Fitting an antibody to a mixed surface on a HIRAN domain

A surface that mixes acidic, basic and nonpolar side chains poses an awkward chemical problem. A binder must cover the nonpolar groups while leaving each charge either a partner or access to water. The site considered here, made of strands and loops on a HIRAN domain-containing protein from Betaproteobacteria, is of this kind, and the binder is an antibody Fv.

Target sequence: MRSALSALVLAFCAAAQAQPPEASVRLLVQRSTLAGYRHAEAKAVWAHLNPGDRLELWREPDNPHDGDAVRVAWNGRKLGYVPRAENAALAWAMDRGEVLHARISRMVEHRNGRRRLEFEVTIE

Starting design: VH: DVQLQESGPGLVKPSQSLSLTCTVTGYSITSNNRWNWIRQFPGNELEWMGYISYSGSTNYNPSLKSRISITRDTSKNQFFLQLNPVTTEDTATYYCAREDSSGNPLDYWGQGTLVTVSA VL: DIKMTQSPSLMSASPGEKVTMTCSASSSIRTVYWYQQKPRSSPKPWIYLTSRLASGVPARFSGSGSGTSYSLTISSMEAEDAATYYCQQSIDDILTFGAGTKLEIK

This is the structural model for those sequences.
């Protein structure tokens, strides 16, 4: 004659806050104009670019012209570089292992056919 | 924690095709980085073979360019090596490795898989 | 193409000794990477951008160099440092490795 008291209510509702896997804050670091590209070679790529598109940043510490070089690409295709005057802080951050993100913020085509691509860089 | 693991046949006959798979866990191969194949010969010499980037672009060692193809299946988070045709000189341990976009070390490597090319 | 030559191919050191190994490039480069490999293990990143230590690498390690001549130094040898060390360069997105320096404990 044993009372069954198997009514142990495990009320351990975890109040753990779910956070997204990429919960780090992305901070705007700078806005830059794309440098060092060839207009003729980029012609077909320009037609496919849109504001908001993701850009790839790739550190080029072995660049023969600039040890602080940061290459800018789209969809695996090289577009040019972060301007030399603006790349030192980005190179330094990348060399420390910081994760940088970039996206097109503005595109301008002048009446003379000259093109300007502006992009934003954020850091995690 | 990012992990890479190679898989595929350990024995291949000369003049056939070598096919290997790298399975990546803990990081999406489309999020960033370059996804590399490197091999190590029996004398311990390392040779970079090529990569596929997170965007799908490829680059190959010029010495292998006529025989190598690197592809991926983004839905399975895998990338692949194909080397065709092979000779006994392609006997090596094959590694896949991640190349970090910030400073560029090969920061995560698989455990390696030995491939023997023998009649 | 750039050839990386490591020297010596084999060396030994007693605990506490200073160790220096070299990596030479066939033409001028801007930076090198170093990897440590122990038997039956894959290489591990050790030093990147010539002089920066990878995560978890003890402070007794240092890297230096420029142009065609680069080195890895251990200020005071420890038994766990016995391994093979490879240098690597990446000019034009083509990676090449040295043949390695095998470091043994005496």
């Amino acid at each position: 004659m044993r009372s069954a008291l198997s009514a142990l209510v495990l009320a351990f509702c975890a109040a753990a806050q779910a956070q997204p896997p990429e919960a780090s804050v992305r901070l705007l670091v700078q806005r830059s104009t794309l440098a060092g590209y060839r207009h003729a070679e980029a012609k077909a790529v320009w037609a496919h670019l849109n504001p908001g598109d993701r850009l790839e940043l790739w550190r080029e510490p072995d660049n023969p012209h600039d040890g602080d070089a940061v290459r800018v690409a789209w969809n695996g295709r090289k577009l040019g570089y972060v301007p030399r005057a603006e790349n030192a802080a980005l190179a330094w951050a990348m060399d420390r292992g910081e994760v940088l993100h970039a996206r097109i913020s503005r595109m301008v085509e002048h009446r003379n056919g000259r093109r300007r691509l502006e992009f934003e860089v954020t850091i995690e | 924690d990012v992990q890479l693991q190679e898989s595929g046949p350990g024995l291949v006959k000369p003049s056939q095709s070598l096919s290997l798979t790298c399975t990546v866990t803990g990081y999406s191969i489309t999020s960033n980085n370059r996804w590399n194949w490197i091999r190590q010969f029996p004398g311990n010499e390392l040779e970079w073979m090529g990569y596929i980037s997170y965007s799908g672009s490829t680059n190959y060692n010029p010495s292998l360019k006529s025989r190598i193809s690197i592809t991926r299946d983004t839905s399975k988070n895998q990338f692949f090596l194909q080397l065709n045709p092979v000779t006994t000189e392609d006997t090596a341990t094959y590694y896949c490795a991640r190349e970090d976009s910030s400073g560029n070390p090969l920061d995560y490597w698989g455990q390696g898989t030995l491939v023997t090319v023998s009649a | 193409d750039i050839k990386m030559t490591q020297s010596p191919s084999l060396m030994s050191a007693s605990p506490g000794e200073k160790v220096t190994m070299t990596c030479s490039a066939s033409s001028s480069i801007r930076t090198v990477y170093w990897y440590q490999q122990k038997p039956r293990s894959s290489p591990k990143p050790w030093i990147y951008l010539t002089s920066r230590l990878a995560s978890g690498v003890p402070a007794r390690f240092s890297g230096s160099g420029s142009g065609t001549s680069y080195s890895l130094t251990i200020s005071s040898m420890e038994a766990e440092d016995a391994a093979t060390y490879y240098c690597q360069q990446s000019i034009d997105d083509i990676l090449t490795f040295g043949a390695g320096t095998k470091l043994e404990i005496k």

All structures and outcomes here are computed, and none has been measured. Residues are numbered sequentially along each chain, without a standard antibody scheme. Each step is compared with the parent, the best design up to that point.

At the start, heavy-chain Arg34 and the CDR-H3 loop gather around the target's Trp58, while CDR-H1 and CDR-H2 reach target Arg54 and Glu56. The light chain lies along the target loop from Pro61 to Pro64, and light-chain Asp93 forms a salt bridge with target Arg71.

The first step, light-chain I91K, is predicted to bind more loosely than the parent. Ile91, in CDR-L3, rests against target Asp62 and hydrogen-bonds to it through the backbone. Lysine might seem a natural partner for an aspartate, but the variant cannot be placed reliably on the target. Its flexible, charged side chain may be a poor substitute for the compact packing of isoleucine.

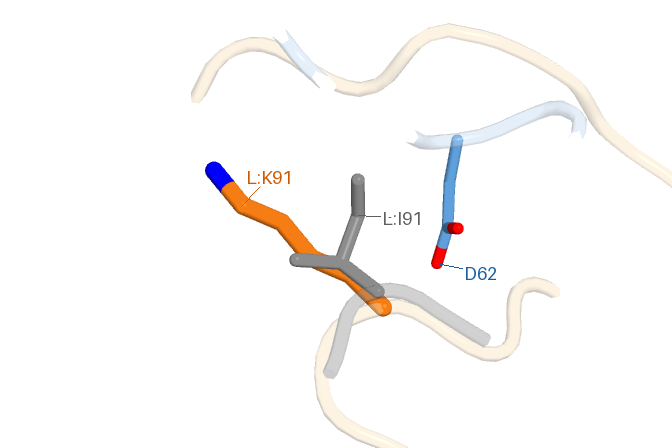
Light-chain I91K beside target Asp62, with the old side chain gray, the new one orange and target residues blue, as in all the close-ups. Each close-up shows one of several predicted models, with close polar atoms joined by dashes; the description keeps to bonds found in a majority of the models.

Heavy-chain N104S gives a variant expected to associate less readily. Asn104 of CDR-H3 lies against target Trp58, and with serine there the binding arrangement becomes uncertain. The shorter side chain plausibly covers too little of the indole ring.

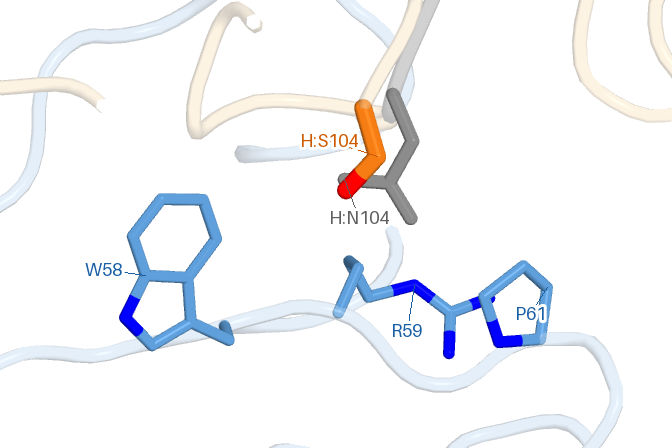
Heavy-chain N104S with target Trp58, Arg59 and Pro61.

According to the model, heavy-chain N104Y probably impairs recognition. Tyrosine could in principle stack on Trp58, yet no dependable complex emerges. Since both a smaller and a larger residue lose ground, the space seems suited to something of asparagine's size and shape.

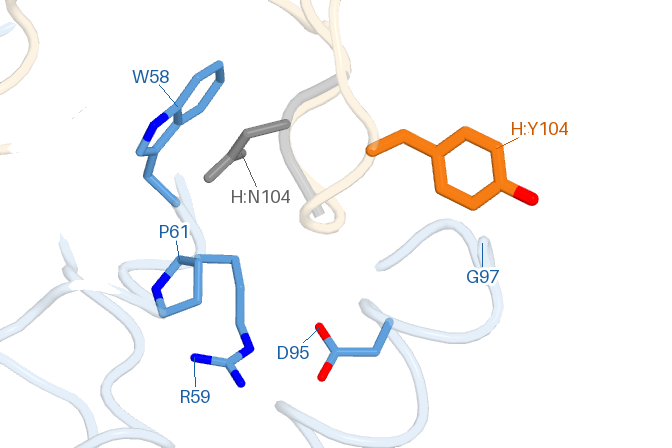
Heavy-chain N104Y with target Trp58, Arg59, Pro61, Asp95 and Gly97.

With heavy-chain S31R, predicted binding goes up. Ser31 of CDR-H1 offers only a backbone hydrogen bond to target Arg54. Arginine reaches a different patch, lying against target Val99 and Glu124 and forming a salt bridge with the latter. Its long hydrocarbon stem and charged tip suit a nonpolar residue next to an acid.

The antibody also shifts. Heavy-chain Asn32 meets Val99, and heavy-chain Ser53 and Tyr54 gain hydrogen bonds to target Glu56 and the Leu57 backbone, respectively. Heavy-chain Ser55 gives up target Asn75 and Gly76, and heavy-chain Ser102 loses its bond to the target's Glu98 backbone. The gain may therefore reflect the whole rearrangement. This variant becomes the parent.

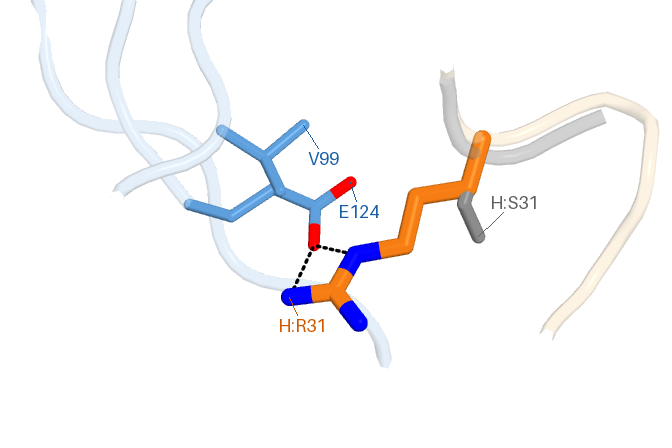
Heavy-chain S31R with target Val99 and Glu124, the parent superimposed on the variant's pose.

Following heavy-chain S101M, computed binding is greatly reduced. Ser101 of CDR-H3 sits against target Trp58, and its backbone hydrogen-bonds to the backbone of target Arg59. The methionine variant finds no convincing fit. Main-chain pairing demands a close approach, which a long side chain may obstruct.

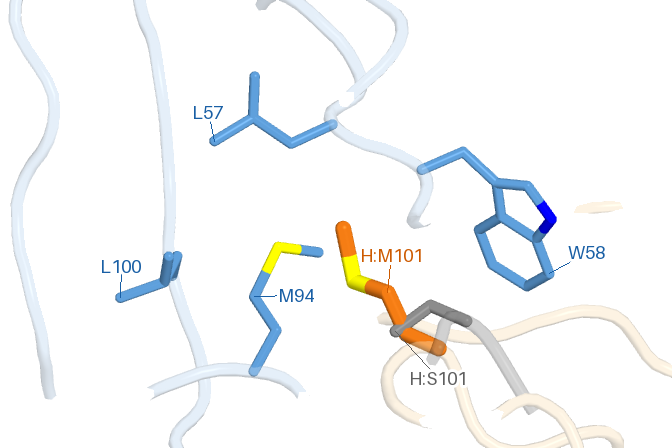
Heavy-chain S101M with target Leu57, Trp58, Met94 and Leu100.

After heavy-chain Y54E, predicted affinity stays about the same. Tyr54 of CDR-H2 contacts target Arg54 and Glu56 and hydrogen-bonds to Arg54 and the Leu57 backbone. Glutamate keeps only the contact with Glu56, bringing like charges together, and the antibody moves so that heavy-chain Arg31 leaves Val99 and Glu124. New hydrogen bonds, from heavy-chain Asn32 to target Arg54 and from heavy-chain Ser55 to the target's Gly76 backbone, perhaps compensate. The parent is retained.

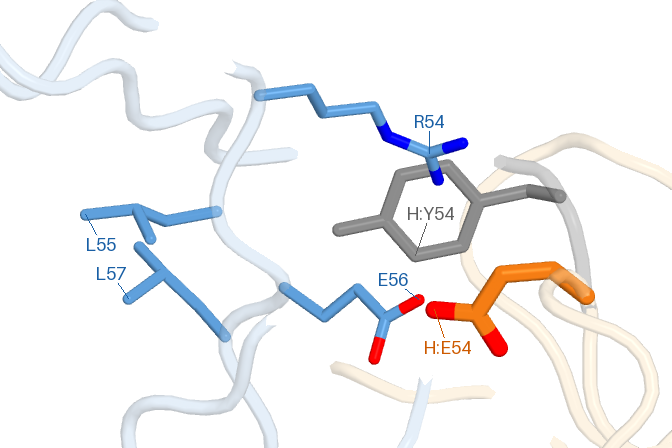
Heavy-chain Y54E with target Arg54, Leu55, Glu56 and Leu57.

Heavy-chain R31K probably makes for a looser complex. Lysine still touches target Val99 but no longer engages Glu124, and heavy-chain Asn32 and Ser57 lose their contacts with target Val99 and Asn75. Positive charge alone is evidently insufficient: the reach and broad guanidinium group of arginine appear to matter.

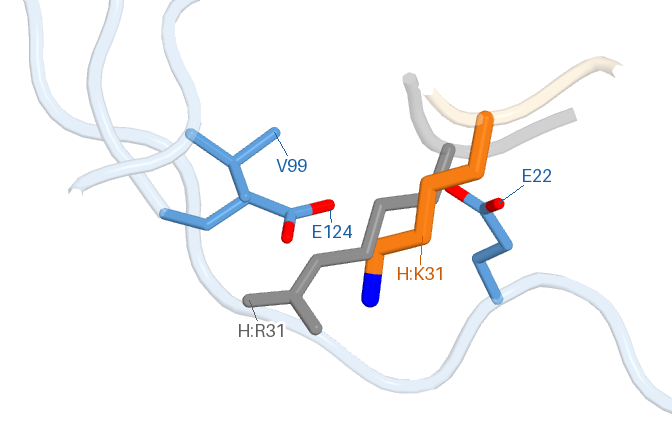
Heavy-chain R31K with target Glu22, Val99 and Glu124.

Light-chain S90T yields a variant predicted to associate more readily, and it becomes the parent. Ser90 of CDR-L3, initially hydrogen-bonded to target Asp62, by now has no persistent contact with the target, and neither does threonine. Heavy-chain Arg31 loses some packing against Glu124 but keeps the salt bridge. These contacts do not explain the gain, though a β-branched residue might steady the loop.

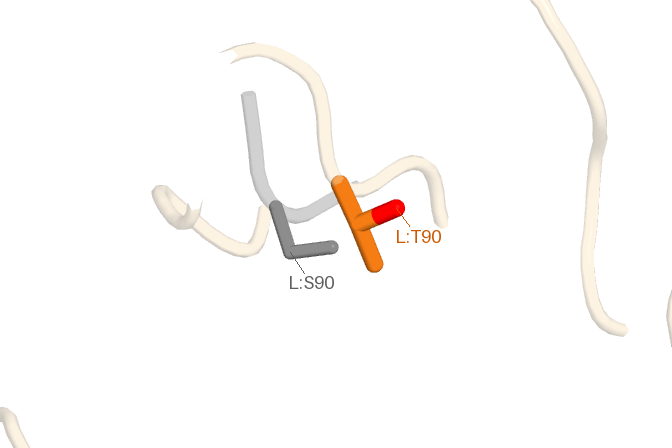
Light-chain S90T, with no target residue near enough to be drawn.

In the model, heavy-chain R34L severely impairs recognition. Arg34 of CDR-H1 lies against target Trp58, uncomfortably near the like charge of target Arg71. Leucine would remove that repulsion, but the variant has no well-defined placement. Arginine's contact with the indole, possibly a cation–π interaction, seems worth more than the repulsion costs.

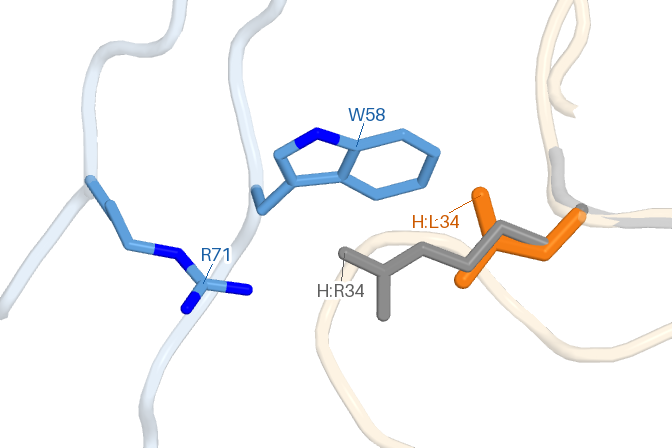
Heavy-chain R34L with target Trp58 and Arg71, the variant superimposed on the parent's pose.

With heavy-chain R31Y, expected binding falls steeply. Tyrosine cannot reproduce the salt bridge to target Glu124, its rigid ring may fit poorly beside Val99, and the modelled complex is unreliable. Together with the serine and lysine variants, this suggests that the position needs both length and charge.

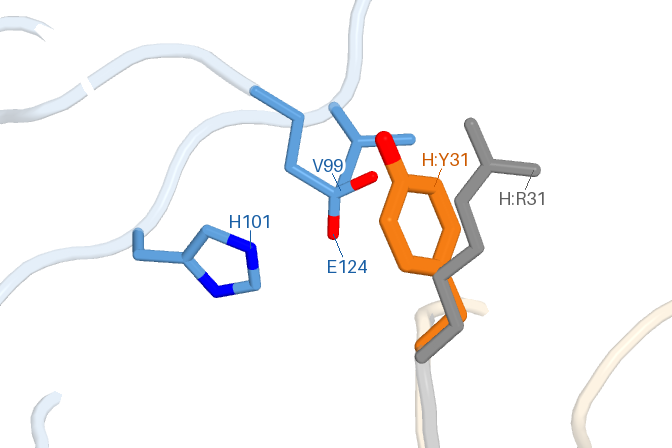
Heavy-chain R31Y with target Val99, His101 and Glu124, the variant superimposed on the parent's pose.

Following heavy-chain Y54I, predicted binding is much weaker. In the current parent, Tyr54 spans target Arg54, Glu56 and Trp58 and hydrogen-bonds to the Leu57 backbone, whereas isoleucine touches only Glu56. The antibody shifts, detaching heavy-chain Thr30 from target Arg54 and heavy-chain Arg31 from Val99 and Glu124. New contacts, including a hydrogen bond from heavy-chain Asn32 to the Leu57 backbone, do not make up the loss. Glutamate causes similar disruption at no clear cost, so the position may prefer a polar tip, although the contacts leave the difference largely unexplained.

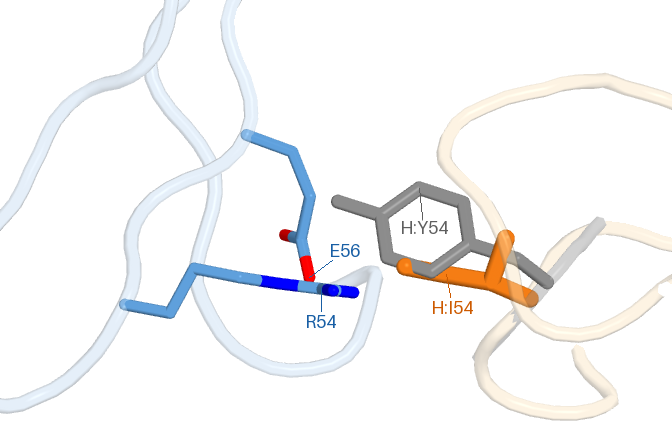
Heavy-chain Y54I with target Arg54 and Glu56, the parent superimposed on the variant's pose.

After heavy-chain S55N, affinity is expected to decrease sharply. Ser55 of CDR-H2 now nestles against target Glu56 and hydrogen-bonds to it. Asparagine can also donate a hydrogen bond, but the variant settles into no trustworthy arrangement, perhaps because the amide needs more room than the hydroxyl.

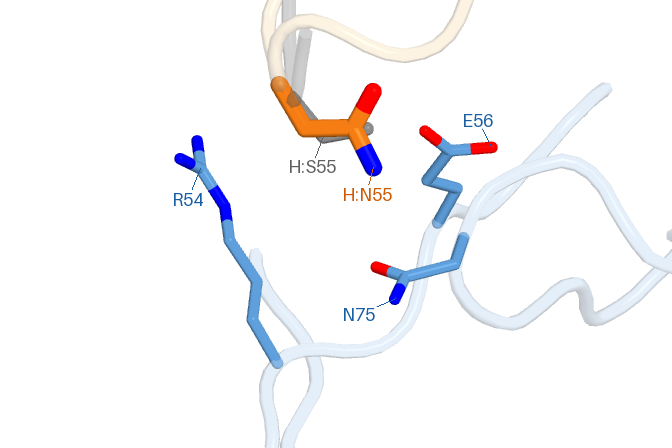
Heavy-chain S55N with target Arg54, Glu56 and Asn75, the variant superimposed on the parent's pose.

Heavy-chain S55H is predicted to bind far more loosely. An imidazole replaces the hydroxyl that meets target Glu56, and again the antibody's position is unresolved. Both substitutions point to a tight space that favors a small donor.

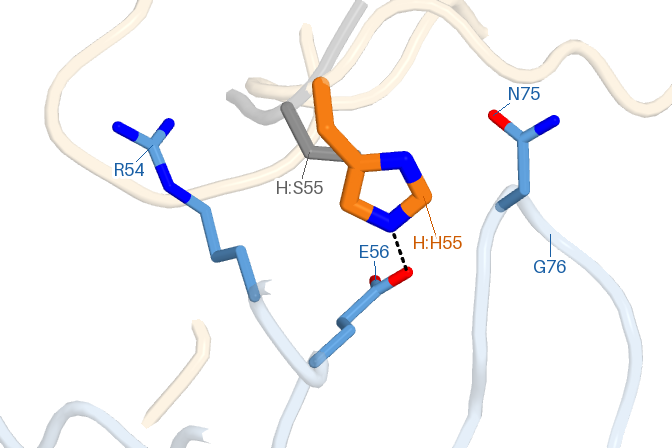
Heavy-chain S55H with target Arg54, Glu56, Asn75 and Gly76.

Heavy-chain S101D gives a variant expected to associate much less readily, with no credible bound structure. Aspartate would bring a charge, costly to strip of water, to where serine meets target Trp58 and pairs with the Arg59 backbone. It shares little with methionine except being larger than serine, so crowding is the simplest common explanation.

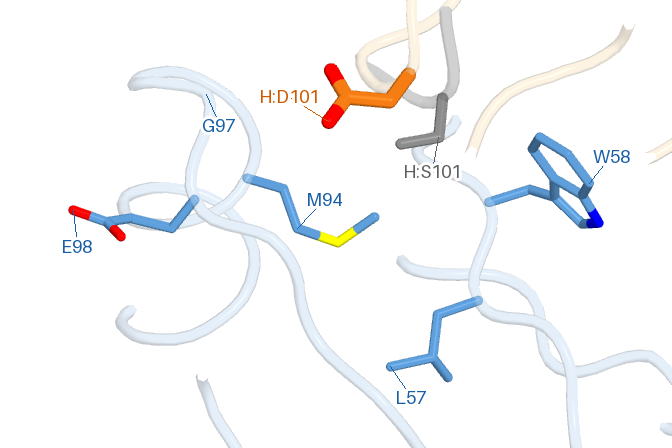
Heavy-chain S101D with target Leu57, Trp58, Met94, Gly97 and Glu98, the variant superimposed on the parent's pose.

By the model's account, heavy-chain D100T probably enhances recognition, and the edit is kept. Neither aspartate nor threonine at this CDR-H3 position contacts the target consistently, and heavy-chain Thr30 and Tyr54 actually lose contacts with target Arg54. The contacts thus offer no explanation. Removing a charge or adding a β-branch may help to shape the loop that presents Ser101.

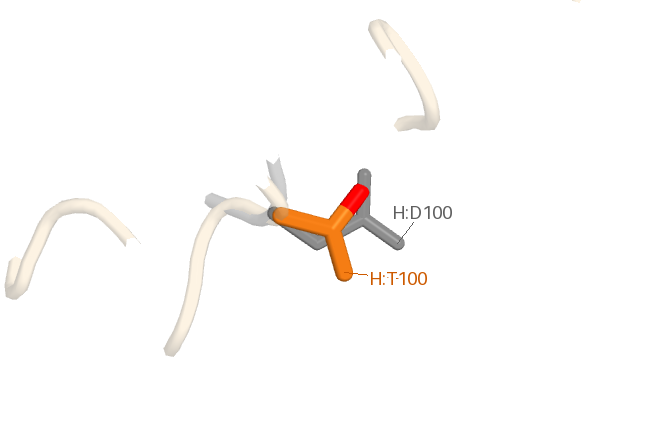
Heavy-chain D100T, with no target residue near enough to be drawn.

The best design overall combines heavy-chain S31R+D100T with light-chain S90T. It is predicted to bind far better than the starting design, and its interface is modelled with confidence.

Final design: VH: DVQLQESGPGLVKPSQSLSLTCTVTGYSITRNNRWNWIRQFPGNELEWMGYISYSGSTNYNPSLKSRISITRDTSKNQFFLQLNPVTTEDTATYYCARETSSGNPLDYWGQGTLVTVSA VL: DIKMTQSPSLMSASPGEKVTMTCSASSSIRTVYWYQQKPRSSPKPWIYLTSRLASGVPARFSGSGSGTSYSLTISSMEAEDAATYYCQQTIDDILTFGAGTKLEIK

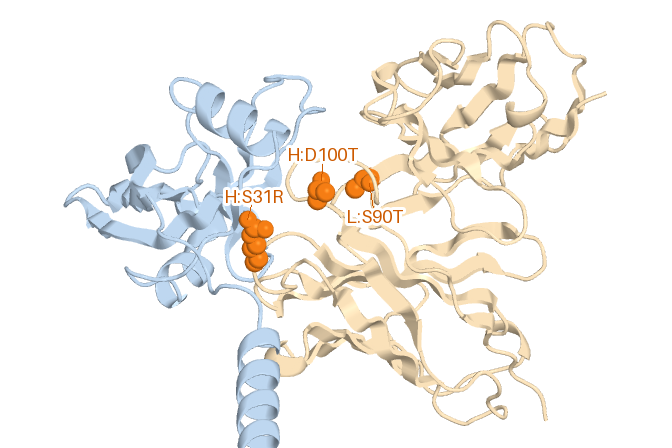
The whole final complex, with the target pale blue, the antibody pale orange and side chains that differ from the start as orange spheres.

The predictions favor a binder centered on target Trp58, with arginine at heavy-chain position 34 and a small serine at 101 that lets the backbone pair with target Arg59. Asparagine is preferred at heavy-chain 104, although its contact with Trp58 does not persist in the final model. Target Glu56 is best met by small hydroxyl donors, heavy-chain Ser53 and Ser55, with Tyr54 between them; glutamate is tolerated at 54. The Val99 and Glu124 patch calls specifically for arginine at heavy-chain 31. On the light chain, Arg30 and Asp93 pair with target Glu60 and Arg71, though neither was varied. Threonine is favored at heavy-chain 100 and light-chain 90, apparently for indirect reasons.

The same predictions argue against enlarging heavy-chain Ser55 or Ser101, replacing heavy-chain Arg34 or Tyr54 with an aliphatic residue, or putting lysine at light-chain 91 merely because an acid lies nearby.